# Minibinder design review: asparagine synthase

The target was asparagine synthase.

Target sequence: MARKRGGGPRWIATGKPIATPPPVPREEIDAAIADGLLIARFSAVLALKNRLIVSALRDDLPFDRDEAARAYSEVAGELAEEQERNAEHASELIQQVMSDPGVARHEHDYKSRDVELLVARRAVYSEVARRLRSDALEPEIVAEVVEEARTRAWDEISRELTARLDDTRRVEGLARDDDYARDRVERMRLLQELDLHDLAEGRRRQARRRSSR

Starting binder: SRREWVFDMLREIFRRQNRGDQTPDLAREMLEFLVEDMGFDPEEALELIRELLREFYDDPEEIFEILREVLR

Folding the sequences together gives this model.
């Protein structure tokens, strides 16, 4: 429905010229690229892990390292294409921001900053895509990713098998108290206490493992 | 900020990789990745994962149960 257009004065539009904000520092771009590369590798390992689990559990196939390497190549290509599309989308958004006359005012300092952030994101997406494609051609990197995915896949299968054995040994008929709505606040409090304790313990176990090597 | 960068990227991974019945496993792997590989403080990493789950689940009790499973 019709809004009150131009209700208050538009003094913001008549504000003084604002200095162009500086580009995102190169150090921040480099850090974001490093983060993006870590995240891209994590994503590739997860995707490959899921394929290995399906192959093992649904298709009853033994592990095939050459097939896993080919699957990684496909996954890396898909991820690189996604990053390239993200870079292209950032370019489109930059064009939209640059061509929009805007309502202008001192908050349009953030319009210029939005462009600089988008330029930085585009650089990150582009470099991550390039590195994904390059790494997928390196046999040592491929082998490392495949081995990590294989290890994670078997660890997940092992946890599922262990959980089934524990359930089989449990006495059935445990009362199902459905006072579910009764203690919602108490459940959230318990979660907070368990979150902090268990996470800190997990970090200590990982630190002990690294130092004992 | 770094947190915003990381959240945005993990949201895309979660959208692509999440298989309903495997949500606790995925969330656990992301939590471990944030702490072990990216160096996030454990409490900050947990809050990031909680915020991520809110993007995909409307029921706070369901989010609570997912996080309980993550932290077993």
């Amino acid at each position: 429905m019709a809004r009150k257009r131009g209700g208050g004065p538009r003094w913001i539009a008549t504000g003084k010229p604002i200095a162009t904000p500086p580009p995102v520092p190169r150090e921040e771009i480099d850090a974001a690229i490093a983060d993006g590369l870590l995240i891209a590798r994590f994503s590739a390992v997860l995707a490959l892990k899921n394929r290995l689990i399906v192959s093992a559990l649904r298709d009853d196939l033994p592990f095939d390292r050459d097939e896993a390497a080919r699957a990684y190549s496909e996954v890396a290509g898909e991820l690189a294409e996604e990053q390239e599309r993200n870079a292209e989308h950032a370019s489109e958004l930059i064009q939209q921001v640059m061509s929009d006359p805007g309502v202008a005012r001192h908050e349009h300092d953030y319009k210029s900053r939005d462009v600089e952030l988008l330029v930085a994101r585009r650089a990150v997406y582009s470099e991550v895509a390039r590195r994904l494609r390059s790494d997928a051609l390196e046999p040592e990197i491929v082998a490392e990713v495949v081995e990590e995915a294989r290890t994670r896949a078997w660890d997940e299968i092992s946890r599922e098998l262990t959980a089934r054995l524990d359930d089989t040994r449990r006495v059935e008929g445990l009362a199902r108290d459905d006072d579910y709505a009764r203690d919602r606040v108490e459940r959230m409090r318990l979660l907070q206490e368990l979150d902090l304790h268990d996470l800190a313990e997990g970090r200590r176990r990982q630190a002990r493992r690294r130092s004992s090597r | 900020s770094r947190r915003e960068w990381v959240f945005d990227m993990l949201r895309e991974i979660f959208r692509r990789q999440n298989r309903g019945d495997q949500t606790p496993d995925l969330a656990r792997e992301m939590l471990e990745f944030l702490v072990e590989d990216m160096g996030f403080d454990p409490e900050e990493a947990l809050e990031l994962i909680r915020e991520l789950l809110r993007e995909f689940y409307d029921d706070p009790e369901e989010i609570f149960e997912i996080l309980r499973e993550v932290l077993r």

All structures and binding effects here were computed rather than measured, and may be mistaken.

## 1. V6G, D37E and R68S

This candidate was predicted to bind about as tightly as the starting binder, which remained the baseline. Removing the side chain of binder V6 left little contact with target I39, while either acid at binder position 37 only grazed target L38. Binder position 68 had no lasting contact. The binder shifted, and its W5 picked up target E28 and A120, possibly in compensation.

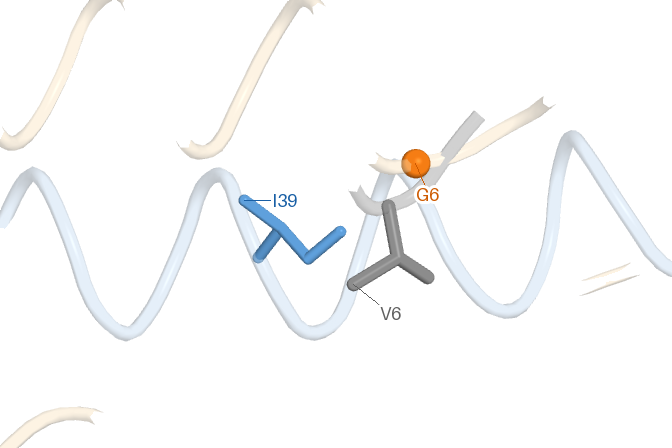
V6G beside target I39, with the old binder overlaid on the new pose (old side chain gray, new orange, target residues blue). Here and below, any dashes link polar atoms that lie close in one sampled model; only those that persist from model to model count as bonds in the text.

## 2. R2N, Q22S and D59L

These replacements were predicted to be severely damaging and were dropped. Binder R2 had rested against target D35 and formed a salt bridge with it; the shorter, neutral asparagine offered only a hydrogen bond, and the binder moved. In its loops, position 22 still just brushed target E156 and position 59 stayed unengaged. The lost charge pair was the likeliest cause, although R2N was not tested alone.

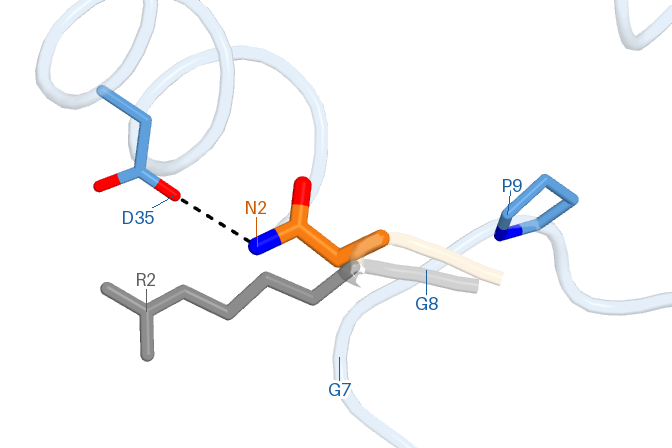
R2N with target G7, G8, P9 and D35.

## 3. M30T

M30T was predicted to be tolerated, without advantage, so methionine stayed. Both side chains lay against target F42 from the binder's second helix, suggesting that this ring did not need methionine's length. Binder I13 also gained contact with target I39, and binder R16 a salt bridge to target E78.

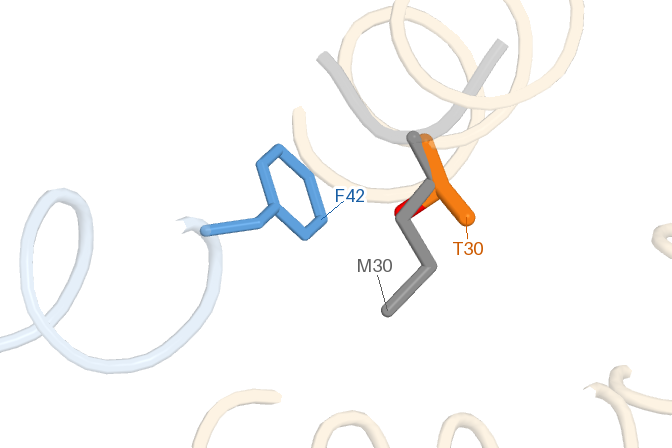
M30T beside target F42.

## 4. L31K

Predicted binding was essentially unchanged by L31K, and the baseline stood. Neither side chain engaged the target consistently. A salt bridge appeared between binder D25 and target R159, but brought no evident benefit.

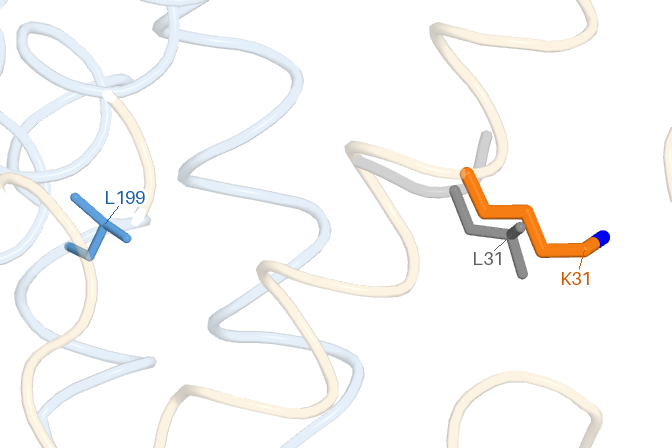
L31K with target L199.

## 5. E12I, Q17A and R72K

This candidate was predicted to bind more weakly and was set aside. Binder Q17 had lain against target L46 and A47 and hydrogen-bonded to N50; alanine kept none of this, and the binder repositioned. E12I exchanged a like-charge approach to target E82 for packing, while binder position 72 had no stable partner. Truncating Q17 probably outweighed any electrostatic relief, though the effects were not separated.

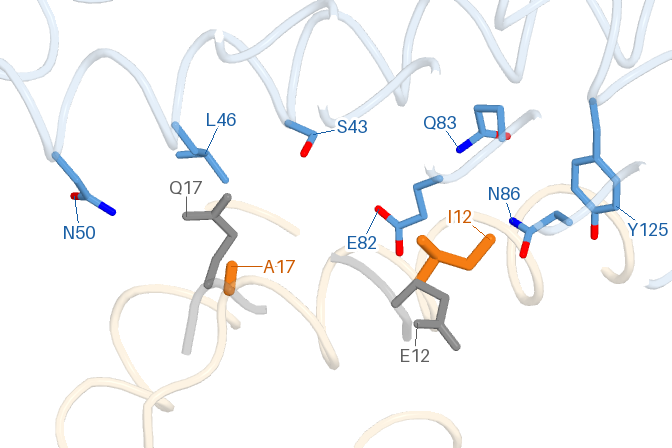
Q17A and E12I with target S43, L46, N50, E82, Q83, N86 and Y125.

## 6. I13V

With I13V, the binder was predicted to bind more tightly, and this became the baseline. Isoleucine in the first helix had touched target S43; valine, one carbon smaller, met both F42 and S43. Binder L10 also gained contact with target I39, and binder R16 with target L79, while binder D25 no longer sat near the like-charged target E156. The smaller branched side chain may have let the helix seat more closely.

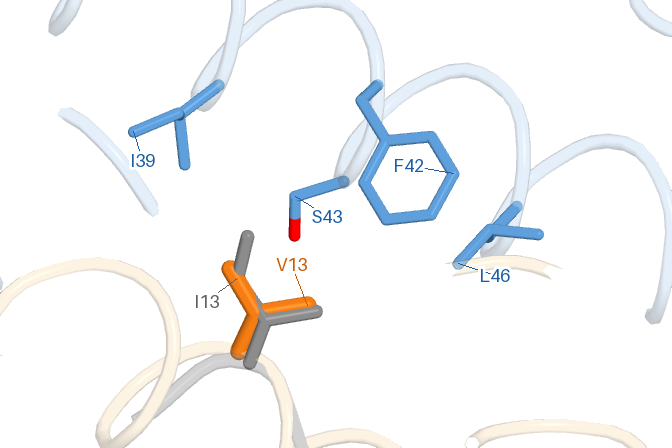
I13V among target I39, F42, S43 and L46.

## 7. E4K, L10I and R68K

Together these replacements were predicted to be neutral, and none was kept. Binder I10 preserved leucine's hydrophobic contact with target I39, binder K4 brought positive charge near target R121, and position 68 remained uninvolved. Packing was lost between binder V6 and target I39 and between binder E29 and target F42, at no apparent net cost.

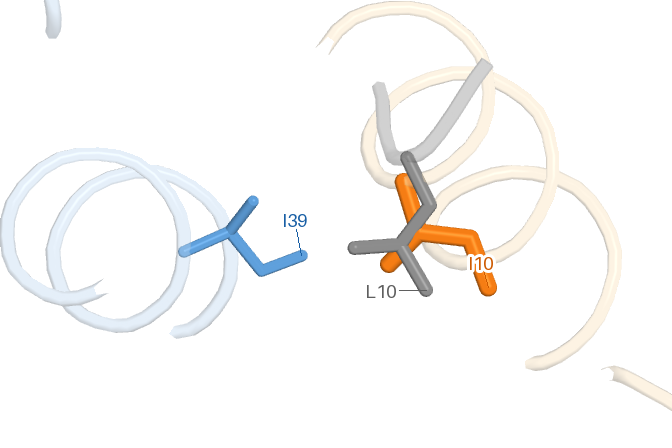
L10I beside target I39.

## 8. R54L, R68A and L71K

The candidate was predicted to bind much like the baseline, which was retained. These positions in the binder's third and fourth helices made no persistent contact before or after, which plausibly explained their indifference to changes in charge.

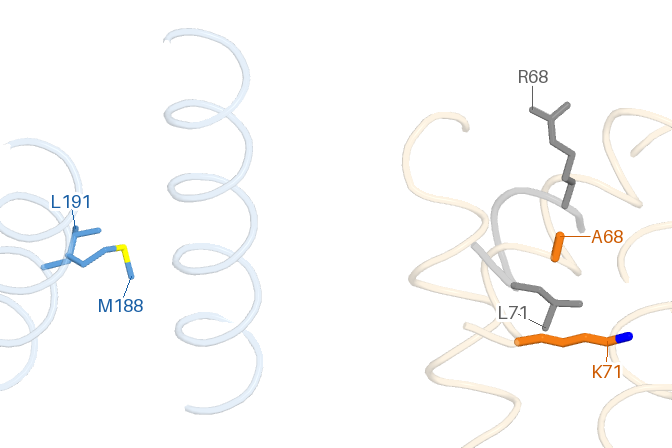
L71K and R68A with target M188 and L191.

## 9. L71A

L71A was predicted to be tolerated but was not adopted. Neither leucine nor alanine held on to the target from the fourth helix. A hydrogen bond arose elsewhere, between binder E12 and target N86, without altering the outcome.

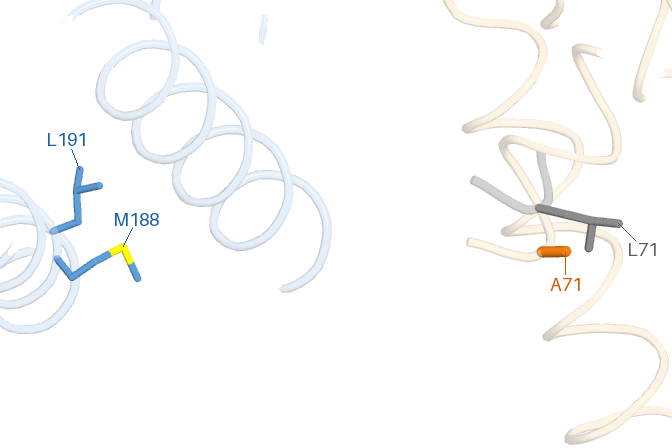
L71A with target M188 and L191.

## 10. W5L, V13W and R72D

This combination was predicted to bind far more weakly and was discarded. Leucine retained binder W5's packing against target A32, V124 and Y125, but could not donate its hydrogen bond to the A32 backbone. The bulky binder W13 spread over target I39, F42, S43 and L46, while position 72 stayed free.

The binder shifted, its E29 losing the salt bridge to target R152 and its M30 leaving target F42. New links from binder E4 to target R121 and binder Q17 to target S43 did not compensate. Crowding at position 13 would fit the earlier preference for valine, but was not isolated.

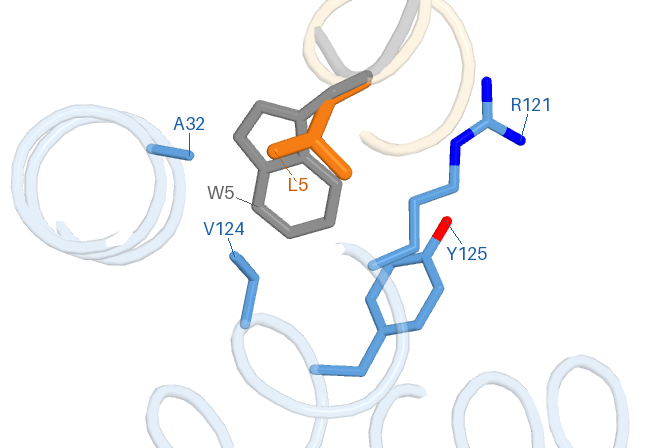
W5L with target A32, R121, V124 and Y125, the old binder overlaid on the new pose.

## 11. E4K

On its own, E4K was predicted to make little difference, so glutamate remained. Binder E4 had no regular partner, whereas lysine approached the positively charged target R121. The flexible side chain and surrounding solvent may have softened that repulsion.

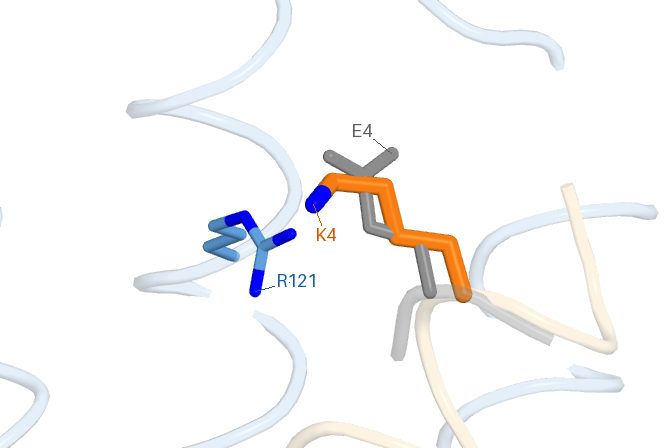
E4K beside target R121.

## 12. W5I, F64N and R68F

These replacements were predicted to be tolerated, leaving the baseline in place. Binder I5 lay against target R121 and V124, giving up tryptophan's contacts with A32 and Y125, including the backbone hydrogen bond. Binder positions 64 and 68 stayed out of the interface. An aliphatic residue thus seemed adequate at position 5, further implicating V13W in candidate 10.

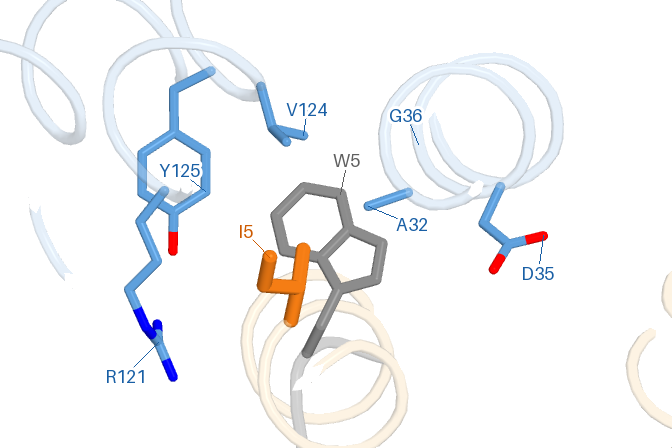
W5I among target A32, D35, G36, R121, V124 and Y125.

## 13. M9Q, Q17N and D25N

This set was predicted to be advantageous, and all three replacements joined I13V in the baseline. Binder Q9 kept methionine's contact with target I39, lost G36 and added a hydrogen bond to Q83. Binder N17 still touched target L46 and now hydrogen-bonded to the A47 backbone. Binder D25 had lacked a consistent partner, but N25 hydrogen-bonded to target E156 and R159. Binder E12 also settled against target E82.

An amide can both donate and accept hydrogen bonds, which may suit position 25's oppositely charged neighbors better than an acid does. No single replacement could be credited, however.

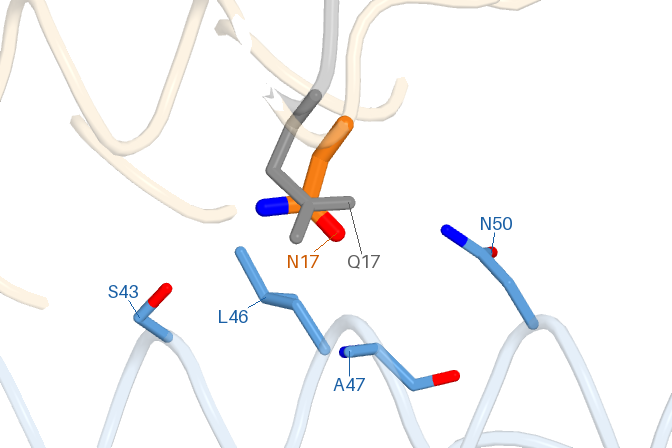
Q17N with target S43, L46, A47 and N50.

## 14. D21T, M30T and M38L

No appreciable change in binding was predicted, and the candidate was not carried forward. Binder T30 again maintained contact with target F42, and loop position 21 stayed unengaged. Leucine at binder position 38 met target L38 and I39, where methionine had met D35 and I39, apparently an even hydrophobic exchange.

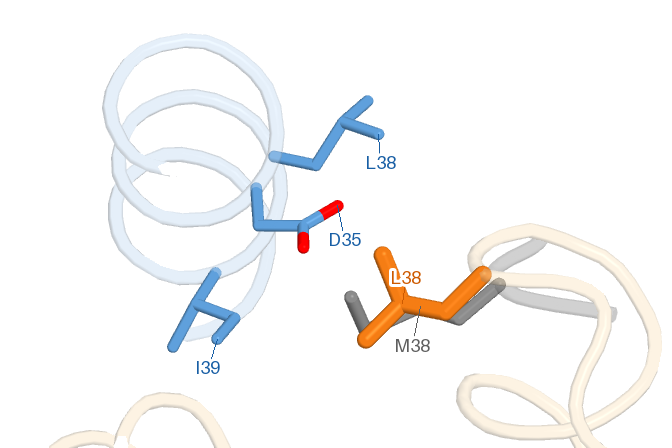
Binder M38L with target D35, L38 and I39.

## 15. E12S, D21T and E29A

This candidate was predicted to bind about as tightly as the baseline, which stood. Binder S12 replaced a like-charge contact with target E82 by a hydrogen bond. Binder A29 still touched target F42, but lost glutamate's salt bridges to K49 and R152 along with its unfavorable proximity to E156. The binder moved, its N25 lost the hydrogen bond to target E156, and its position 21 remained free. Reduced repulsion may have balanced the lost attractions.

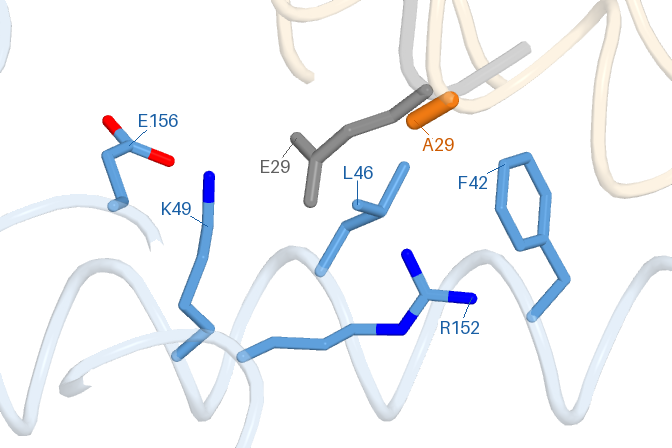
E29A with target F42, L46, K49, R152 and E156.

## 16. E29A, M30T and M38L

Combined, these replacements were predicted to be tolerated, and the baseline was kept. Binder A29 and T30 both stayed against target F42, binder L38 met target L38 and I39, and binder N25 gained packing with target E156. The salt bridges of binder E29 again seemed dispensable, this time without E12S, perhaps because repulsion from target E156 disappeared with them.

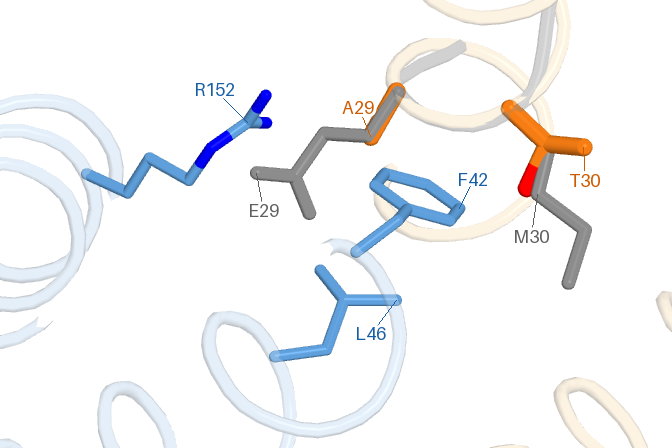
E29A and M30T with target F42, L46 and R152, the old binder overlaid on the new pose.

## The final design

The best design carried M9Q, I13V, Q17N and D25N. It was predicted to bind more tightly than the start, with a confidently modelled interface.

Final binder: SRREWVFDQLREVFRRNNRGDQTPNLAREMLEFLVEDMGFDPEEALELIRELLREFYDDPEEIFEILREVLR

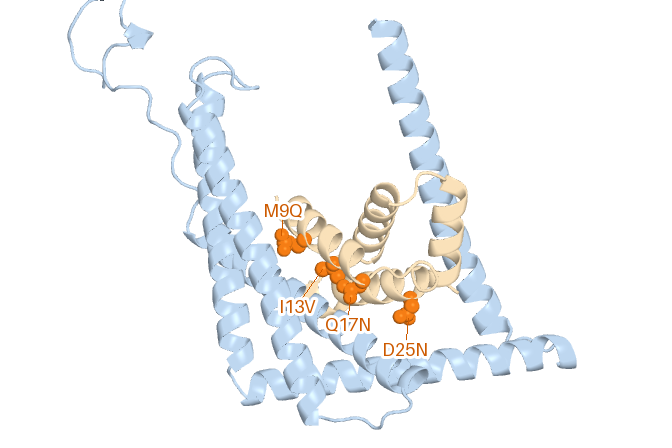
The final complex, with the target pale blue, the binder pale orange and side chains changed from the start as orange spheres.

## What this target wants from a binder

The predictions favored two binder helices covering the hydrophobic stretch at target L38, I39, F42 and L46, using binder V6, L10, V13, M30, F33 and M38, with W5 reaching target V124 and Y125. Position 13 did best with the small, branched valine. Other positions were more permissive, accepting isoleucine at 5 and 10, threonine at 30 and leucine at 38.

Around that core, the predictions favored arginine at binder position 2, opposite target D35, and amides at 9, 17 and 25 as a group. Binder D8 and R16 paired with target R121 and E82, though neither they nor F33 were varied. The replacements to avoid, each inferred from a combined candidate, were a bulky aromatic at 13, loss of the positive charge at 2 and truncation to alanine at 17. Changes in the third and fourth helices offered no predicted gain.